Shaping a minibinder against an Aequorivita lipocalin-like protein

The starting design is a 65-residue minibinder that lays its first strand alongside a strand of the target, a lipocalin-like domain-containing protein from Aequorivita. All structures and binding effects described here are predicted from computer-built interfaces, not measured.

Target sequence: MKKLMSILFIAVFFASCSSDDDNDAVESSIVGAWTLKEANVENPMDINGDGTADPNFMNEVPCFVGTLSFTGDGIYAQTFSNLIVEEVNGEISVECDGTVASTGTYSLNGDQLTVTTTGPDPTTETRTIDLNGNTLKGSIQLGDFGNVELVYNRN

Starting binder: QRRRYYIFFFFPRAIILLEPDVKTEEEFEKEYEEFKKEFPDYDIEKLTFPGEDGEVYILKLVEKQ

In silico complex, binder last:
């Protein structure tokens, strides 16, 4: 049996830049810490073998957890479980293999969240989010699962 | 056939590292070309790393913007 022991994980480090953006609304502020509560996939699969393909990926893979945090001066940080997915003749299994943390900068203009990751392969992406009091929703594409709605609650 | 994925979430996107069931560079090239046809909406990069039993072949998948 061969193991994939040499896969490189890139740690992201950065130097902070000043931000001009102020958070103006207390009820709708993104600033703070958030915990992932739901990961609702477009294409559910029965991963845990209970006979139900649950749209909430966290019910299929309970070890999948995540956090977000945003500072008032334009820094974000996140953690997520790393996932190992094996597909053998169309059968899927999922395990978690630790967590990864990353950081970057952000700006929020209305419901448009722009995030710039730092590191050797930085990206800038803008997404429409739903920030409603203590609930933050956003979306991500995840391969065969399709669009995934991530639902975070404020800590 | 066996496929193994490593998925790293960097909201607002994910990075998928896939290890195809191949043993040679020729097989790897063939799998890469097949993935490009099957998933035209993804940027796919070939990566090769040393491993315990020779070369480890990885496809890095990121959805096109």
């Amino acid at each position: 049996m061969k193991k994939l022991m040499s896969i490189l994980f890139i740690a992201v480090f950065f130097a902070s830049c000043s931000s001009d953006d102020d958070n103006d609304a207390v009820e709708s502020s993104i600033v703070g810490a958030w915990t992932l509560k739901e990961a609702n996939v477009e294409n559910p699969m029965d991963i845990n073998g209970d006979g139900t393909a649950d749209p909430n990926f966290m019910n299929e893979v309970p070890c999948f957890v995540g956090t977000l945090s945003f500072t008032g001066d334009g820094i974000y940080a996140q953690t997520f479980s790393n996932l190992i997915v094996e597909e053998v003749n169309g059968e899927i299994s999922v395990e978690c293999d630790g967590t990864v943390a990353s950081t970057g900068t952000y700006s929020l203009n209305g419901d448009q969240l722009t995030v710039t990751t730092t590191g050797p392969d930085p990206t800038t992406e803008t997404r429409t989010i739903d920030l409603n009091g203590n609930t933050l929703k956003g979306s991500i594409q995840l391969g065969d699962f399709g669009n995934v709605e991530l639902v975070y609650n404020r800590n | 056939q066996r496929r193994r994925y490593y998925i790293f979430f960097f909201f607002p996107r994910a990075i998928i590292l896939l290890e195809p069931d191949v043993k040679t560079e020729e097989e790897f090239e063939k799998e890469y070309e097949e993935f490009k046809k099957e998933f035209p909406d993804y940027d796919i990069e070939k990566l090769t790393f040393p491993g315990e039993d020779g070369e480890v072949y990885i496809l890095k998948l990121v959805e096109k913007q």

The backbones of binder R3, Y5 and I7 hydrogen-bond to target E87, V85 and L83, while binder R4 forms a salt bridge with target E86. The loop that follows spreads F9, F10, F11 and P12 over largely hydrophobic target side chains, and binder R13 pairs with target E125.

The first variant, F11->L/P50->Y/D53->M, is predicted to bind less potently than the starting design. Binder F11 had rested against target L113, G138 and L150, whereas P50 and D53 had no steady contact. The variant cannot be placed reliably on the target. A smaller leucine may fill the ring's space poorly, but the other edits could also matter.

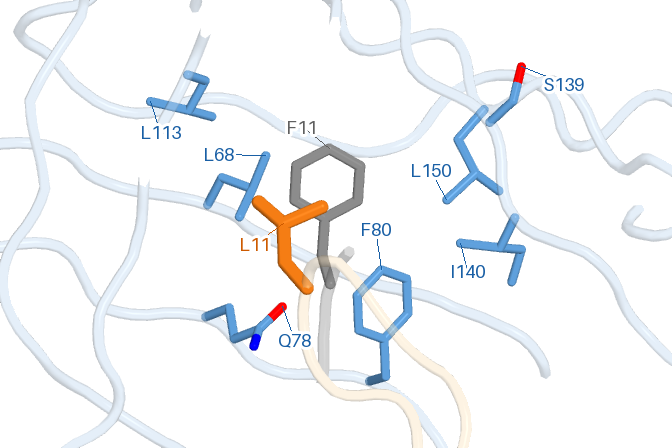
F11->L is shown near target L68, L113 and L150, with the old side chain gray, the new one orange and target residues blue. Dashes in these pictures mark polar contacts in a single prediction; a bond that most other predictions lack is treated as absent in the text.

Once I7->R/F11->W/L17->P is made, the binder is expected to grip more loosely than the starting design. Binder I7 had touched target V85 and L142, an awkward setting for a charge. Tryptophan enlarges the ring at position 11, and proline could disturb the binder's second strand. With no dependable pose for the variant, these remain possibilities.

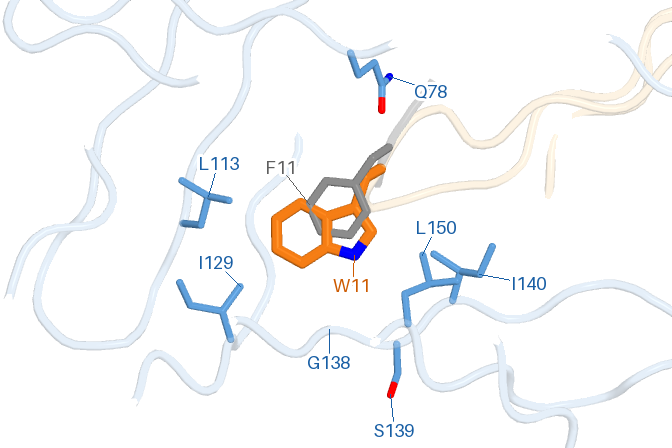
F11->W is shown among target Q78, L113, I129 and L150.

The model suggests that F10->L/F11->Y leaves affinity lower than before. Binder F10 had lain against target V100 and S102. The edits remove that ring and add a hydroxyl to its neighbour, whose surroundings were mostly nonpolar. Either could be costly, but the new contacts are uncertain. The starting design is kept.

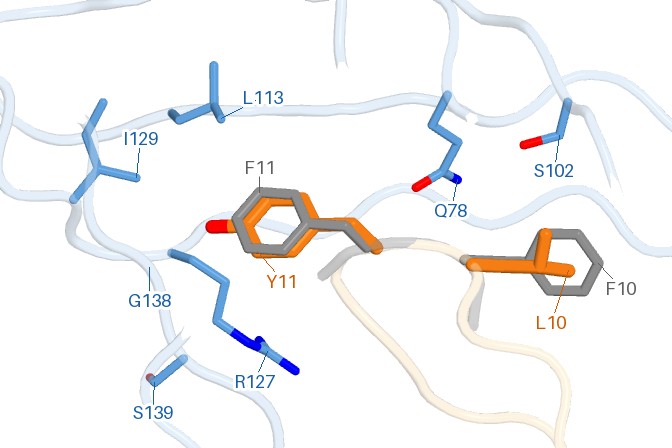
F10->L/F11->Y is shown with target Q78, S102, L113 and G138.

Introduced into the binder, Y5->R/F9->P/L17->F improves the predicted affinity. Binder R5 keeps the backbone pairing with target V85 and adds salt bridges to target E87 and D144. P9 still touches target F64 and F80 but gives up L83, I140 and L142, and binder F17 makes no steady contact. Meanwhile binder F10 gains target Q78, and F11 gains target S139 and I140, so proline may help seat the loop. All three edits are carried forward.

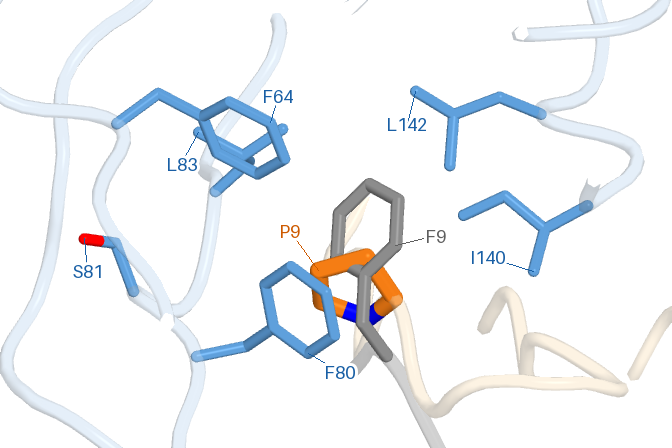
F9->P is shown beside target F64, F80, L83, I140 and L142.

Computed binding after R5->F is stronger. Binder position 5 loses its salt bridges to target E87 and D144 but retains its backbone bond and packing with V85, and binder R3 now leans on target E87. A ring covering valine is plausibly worth more here than ion pairs that compete with water. This variant becomes the best design so far.

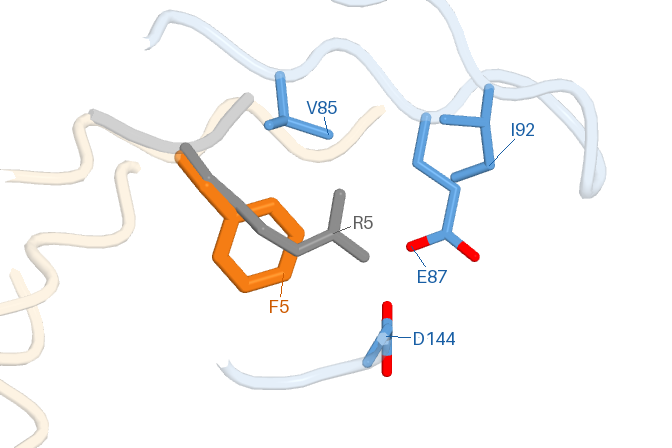
R5->F is shown with target V85, E87 and D144.

The P9->F variant's predicted grip is far looser than before. The restored ring again reaches target L83, I140 and L142, yet binder Q1 and P12 lose hydrogen bonds from their backbones to target N89 and R127, and binder I16 leaves target L142. Proline's small size or restricted backbone may suit the interface as a whole, so extra contacts at one position can mislead. P9 stays.

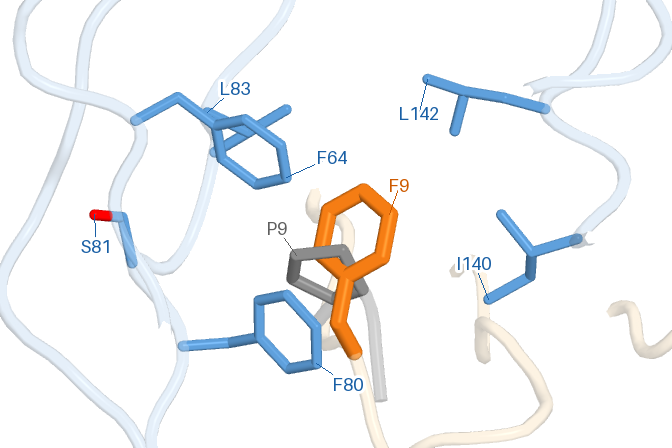
P9->F is shown against target F64, F80, L83, I140 and L142.

R3->Y/R4->N/F10->Y is predicted to make the binder far less potent than the best design so far. Binder R3 had formed salt bridges with target E87 and D144, and R4 with target E86. No trustworthy pose emerges. Removing positive charges beside this acidic surface is a likely cost, though it cannot be separated from the edit at position 10.

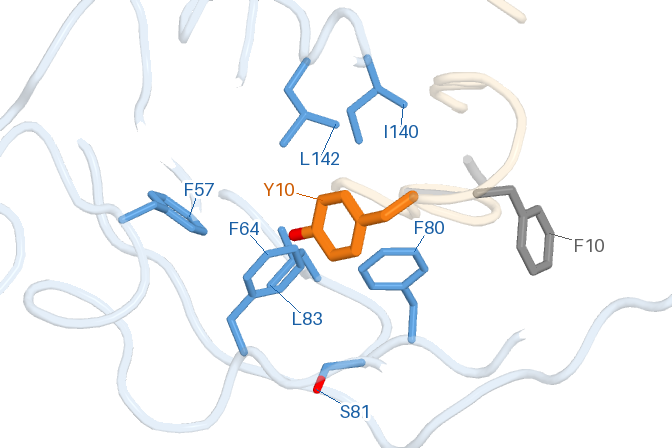
F10->Y is shown with the variant laid onto the earlier design's pose, along with target F64, F80, L83 and I140.

With F5->Y/F8->Y/F17->L, the binder is expected to hold the target more loosely than the best design so far. Binder Y5 adds a hydrogen bond to target D144, and Y8 keeps target N82 while reaching V100. Binder position 17 still lacks a steady contact, and R4 loses its packing against target I84. These contacts do not clearly explain the decline, and the edits are dropped.

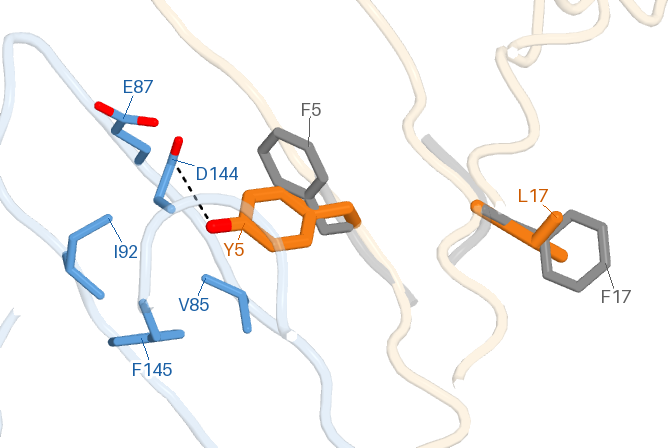
F5->Y/F17->L is shown with target V85, E87, D144 and F145.

The model suggests that P12->K leaves affinity far lower. Binder P12 had nestled against target V115, E125 and R127, with its backbone hydrogen-bonded to R127. Where lysine would sit is unclear, but it could loosen the loop and bring a positive charge near that arginine. This single edit points to a real preference for proline over lysine.

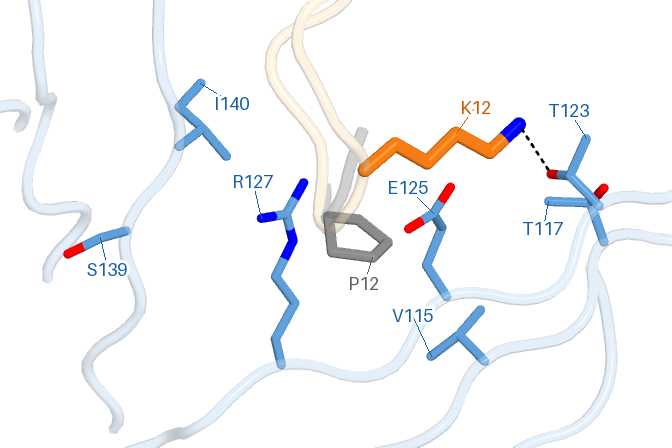
P12->K is shown near target V115, E125 and R127.

Introducing R3->L/F5->L/I16->Q severely compromises the predicted affinity. The edits remove the charge that paired binder R3 with target E87 and D144, shrink the side chain over target V85, and make binder position 16 polar where it had met target L142. Each is a plausible loss, but the complex is too uncertain to apportion blame.

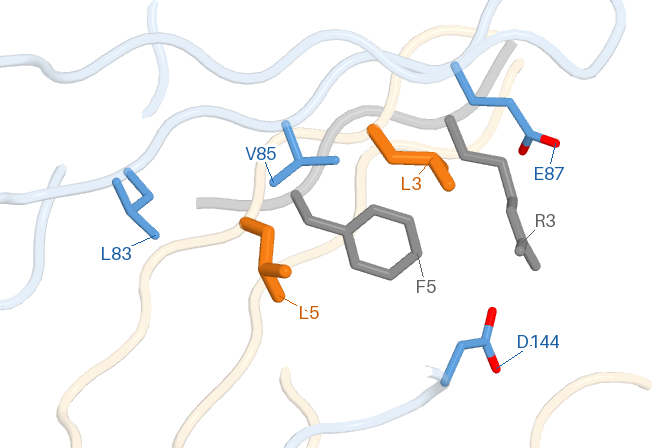
R3->L/F5->L is shown alongside target L83, V85, E87 and D144.

Modelled binding after F8->L is weaker. Binder position 8 trades target N82 for V100, binder F10 gains target A101, and binder I16 loses target L142. Reaching V100 is evidently not enough, and a flat ring may cover the target's asparagine better than a branched side chain can. The edit is not kept.

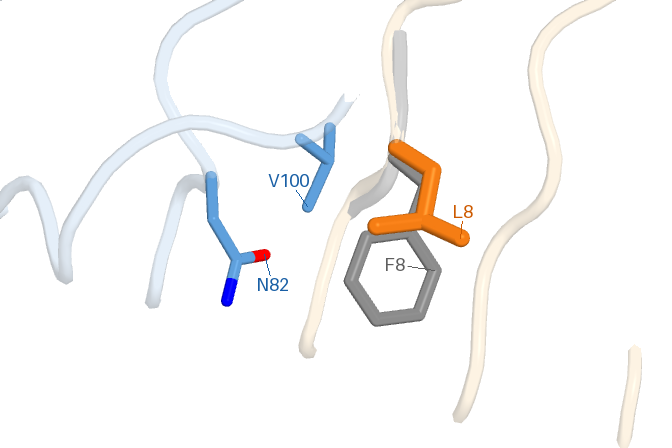
F8->L is shown with target N82 and V100.

The P9->F/F17->Y/E63->Q variant's computed grip is much looser than that of the best design so far. Binder F9 again spreads onto target L83, I140 and L142, and binder I16 again loses L142. Binder Q63 exchanges a salt bridge with target R127 for a hydrogen bond to the backbone of target Q141. Binder Y17 has no steady contact, and F39 parts from target D144. Since P9->F was very costly alone, it probably explains much of this result.

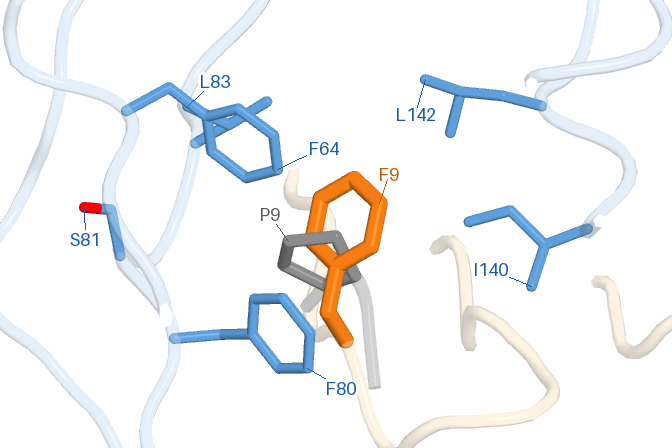
P9->F is shown among target F64, F80, S81, L83 and L142.

R4->N alone is predicted to render the binder far less potent than the best design so far. Binder R4 had stretched across target I84 and E86, pairing with the latter's charge. The variant has no reliable placement, but short, neutral asparagine seems unable to replace that reach and charge. This edit may also account for much of the loss with R3->Y/R4->N/F10->Y.

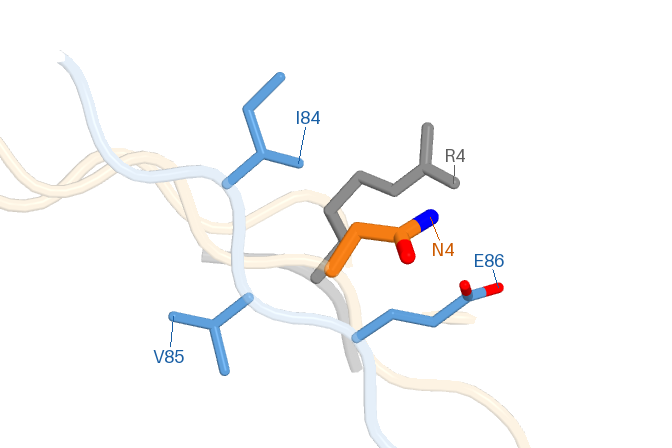
R4->N is shown beside target I84, V85 and E86.

Once R3->K/I7->E/I16->T is made, the binder is expected to grip far more loosely than the best design so far. Lysine preserves the charge at binder position 3, but I7 had lain against target L83 and V85, and I16 against target L142. Charged or polar replacements probably suit those partners poorly, although no settled pose confirms it.

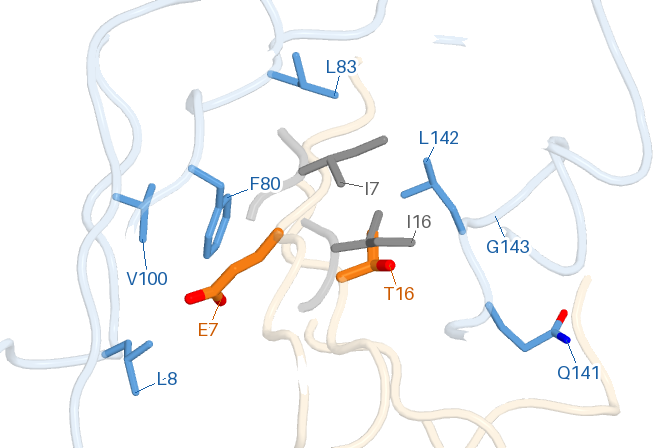
I7->E/I16->T is shown with target F80, L83, Q141 and L142.

The model suggests that F8->Y/F39->Y leaves affinity higher than before. Binder Y8 holds target N82 and adds V100. Binder F39 had touched target G143 and D144, and Y39 gives up the former while hydrogen-bonding to the latter. Binder R3 loses its packing against target E87. Y8 also appeared in a variant that fared worse, so the new hydrogen bond is an appealing explanation, but neither edit is tested alone. Both are carried forward.

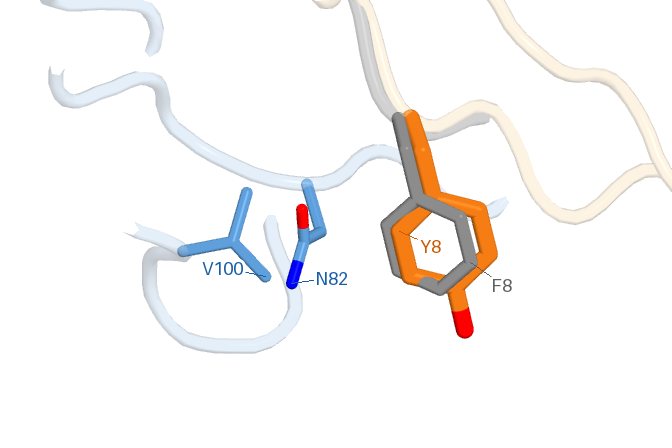
F8->Y is shown next to target N82 and V100.

Introduced into this design, F10->Y/K23->D/E55->L compromises the predicted affinity. Binder Y10 keeps target V100 and S102 but loses Q78, while binder positions 23 and 55 have no steady contact before or after. Binder F11 leaves target I140, P12 loses its hydrogen bond to target R127, and R13 approaches that arginine's like charge. Binder R4 also loses packing against target E86. The added hydroxyl may shift the loop, though the other edits could contribute.

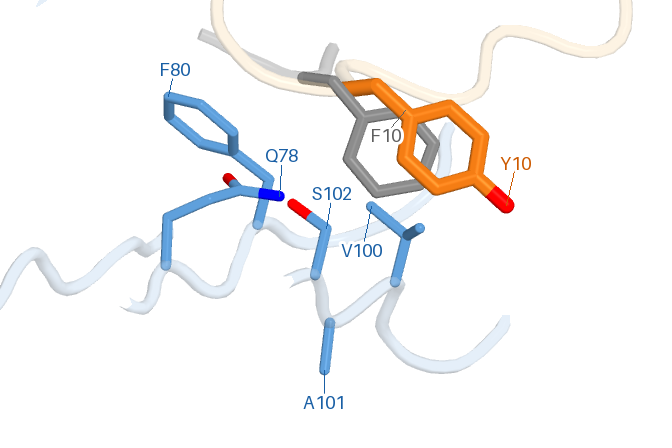
F10->Y is shown with target Q78, V100 and S102.

The best design overall carries Y5->F/F8->Y/F9->P/L17->F/F39->Y and is predicted to bind far better than the start.

Final binder: QRRRFYIYPFFPRAIIFLEPDVKTEEEFEKEYEEFKKEYPDYDIEKLTFPGEDGEVYILKLVEKQ

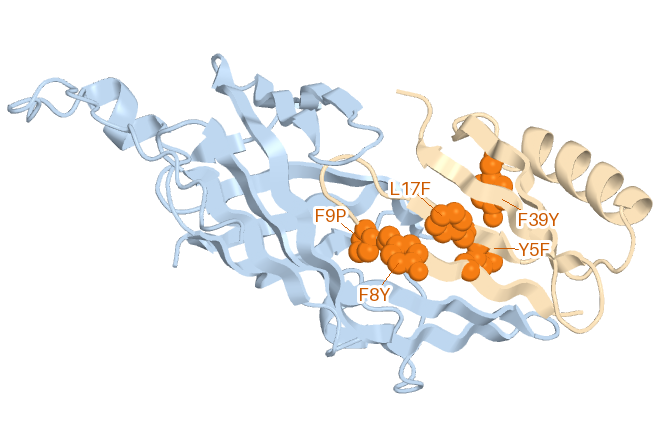
The whole final complex is shown with the target pale blue, the binder pale orange and side chains that differ from the start as orange spheres.

The predictions favor a binder strand whose positions 3, 5 and 7 pair with the backbone of target E87, V85 and L83. Along it, single edits support a long, positive R4 at target E86, phenylalanine over arginine at position 5, and a ring at position 8 against target N82. In the binder's loop they support proline at 9, against target F64 and F80, and at 12, against target V115 and R127.

Combined edits give more tentative support to binder R3 near target E87, hydrophobic residues at 7 and 16, phenylalanines at 10 and 11, and a tyrosine at 39 that hydrogen-bonds to target D144. The predictions argue most clearly against asparagine at binder position 4, phenylalanine at 9 and lysine at 12, and less firmly against polar replacements at 7, 10, 11 and 16.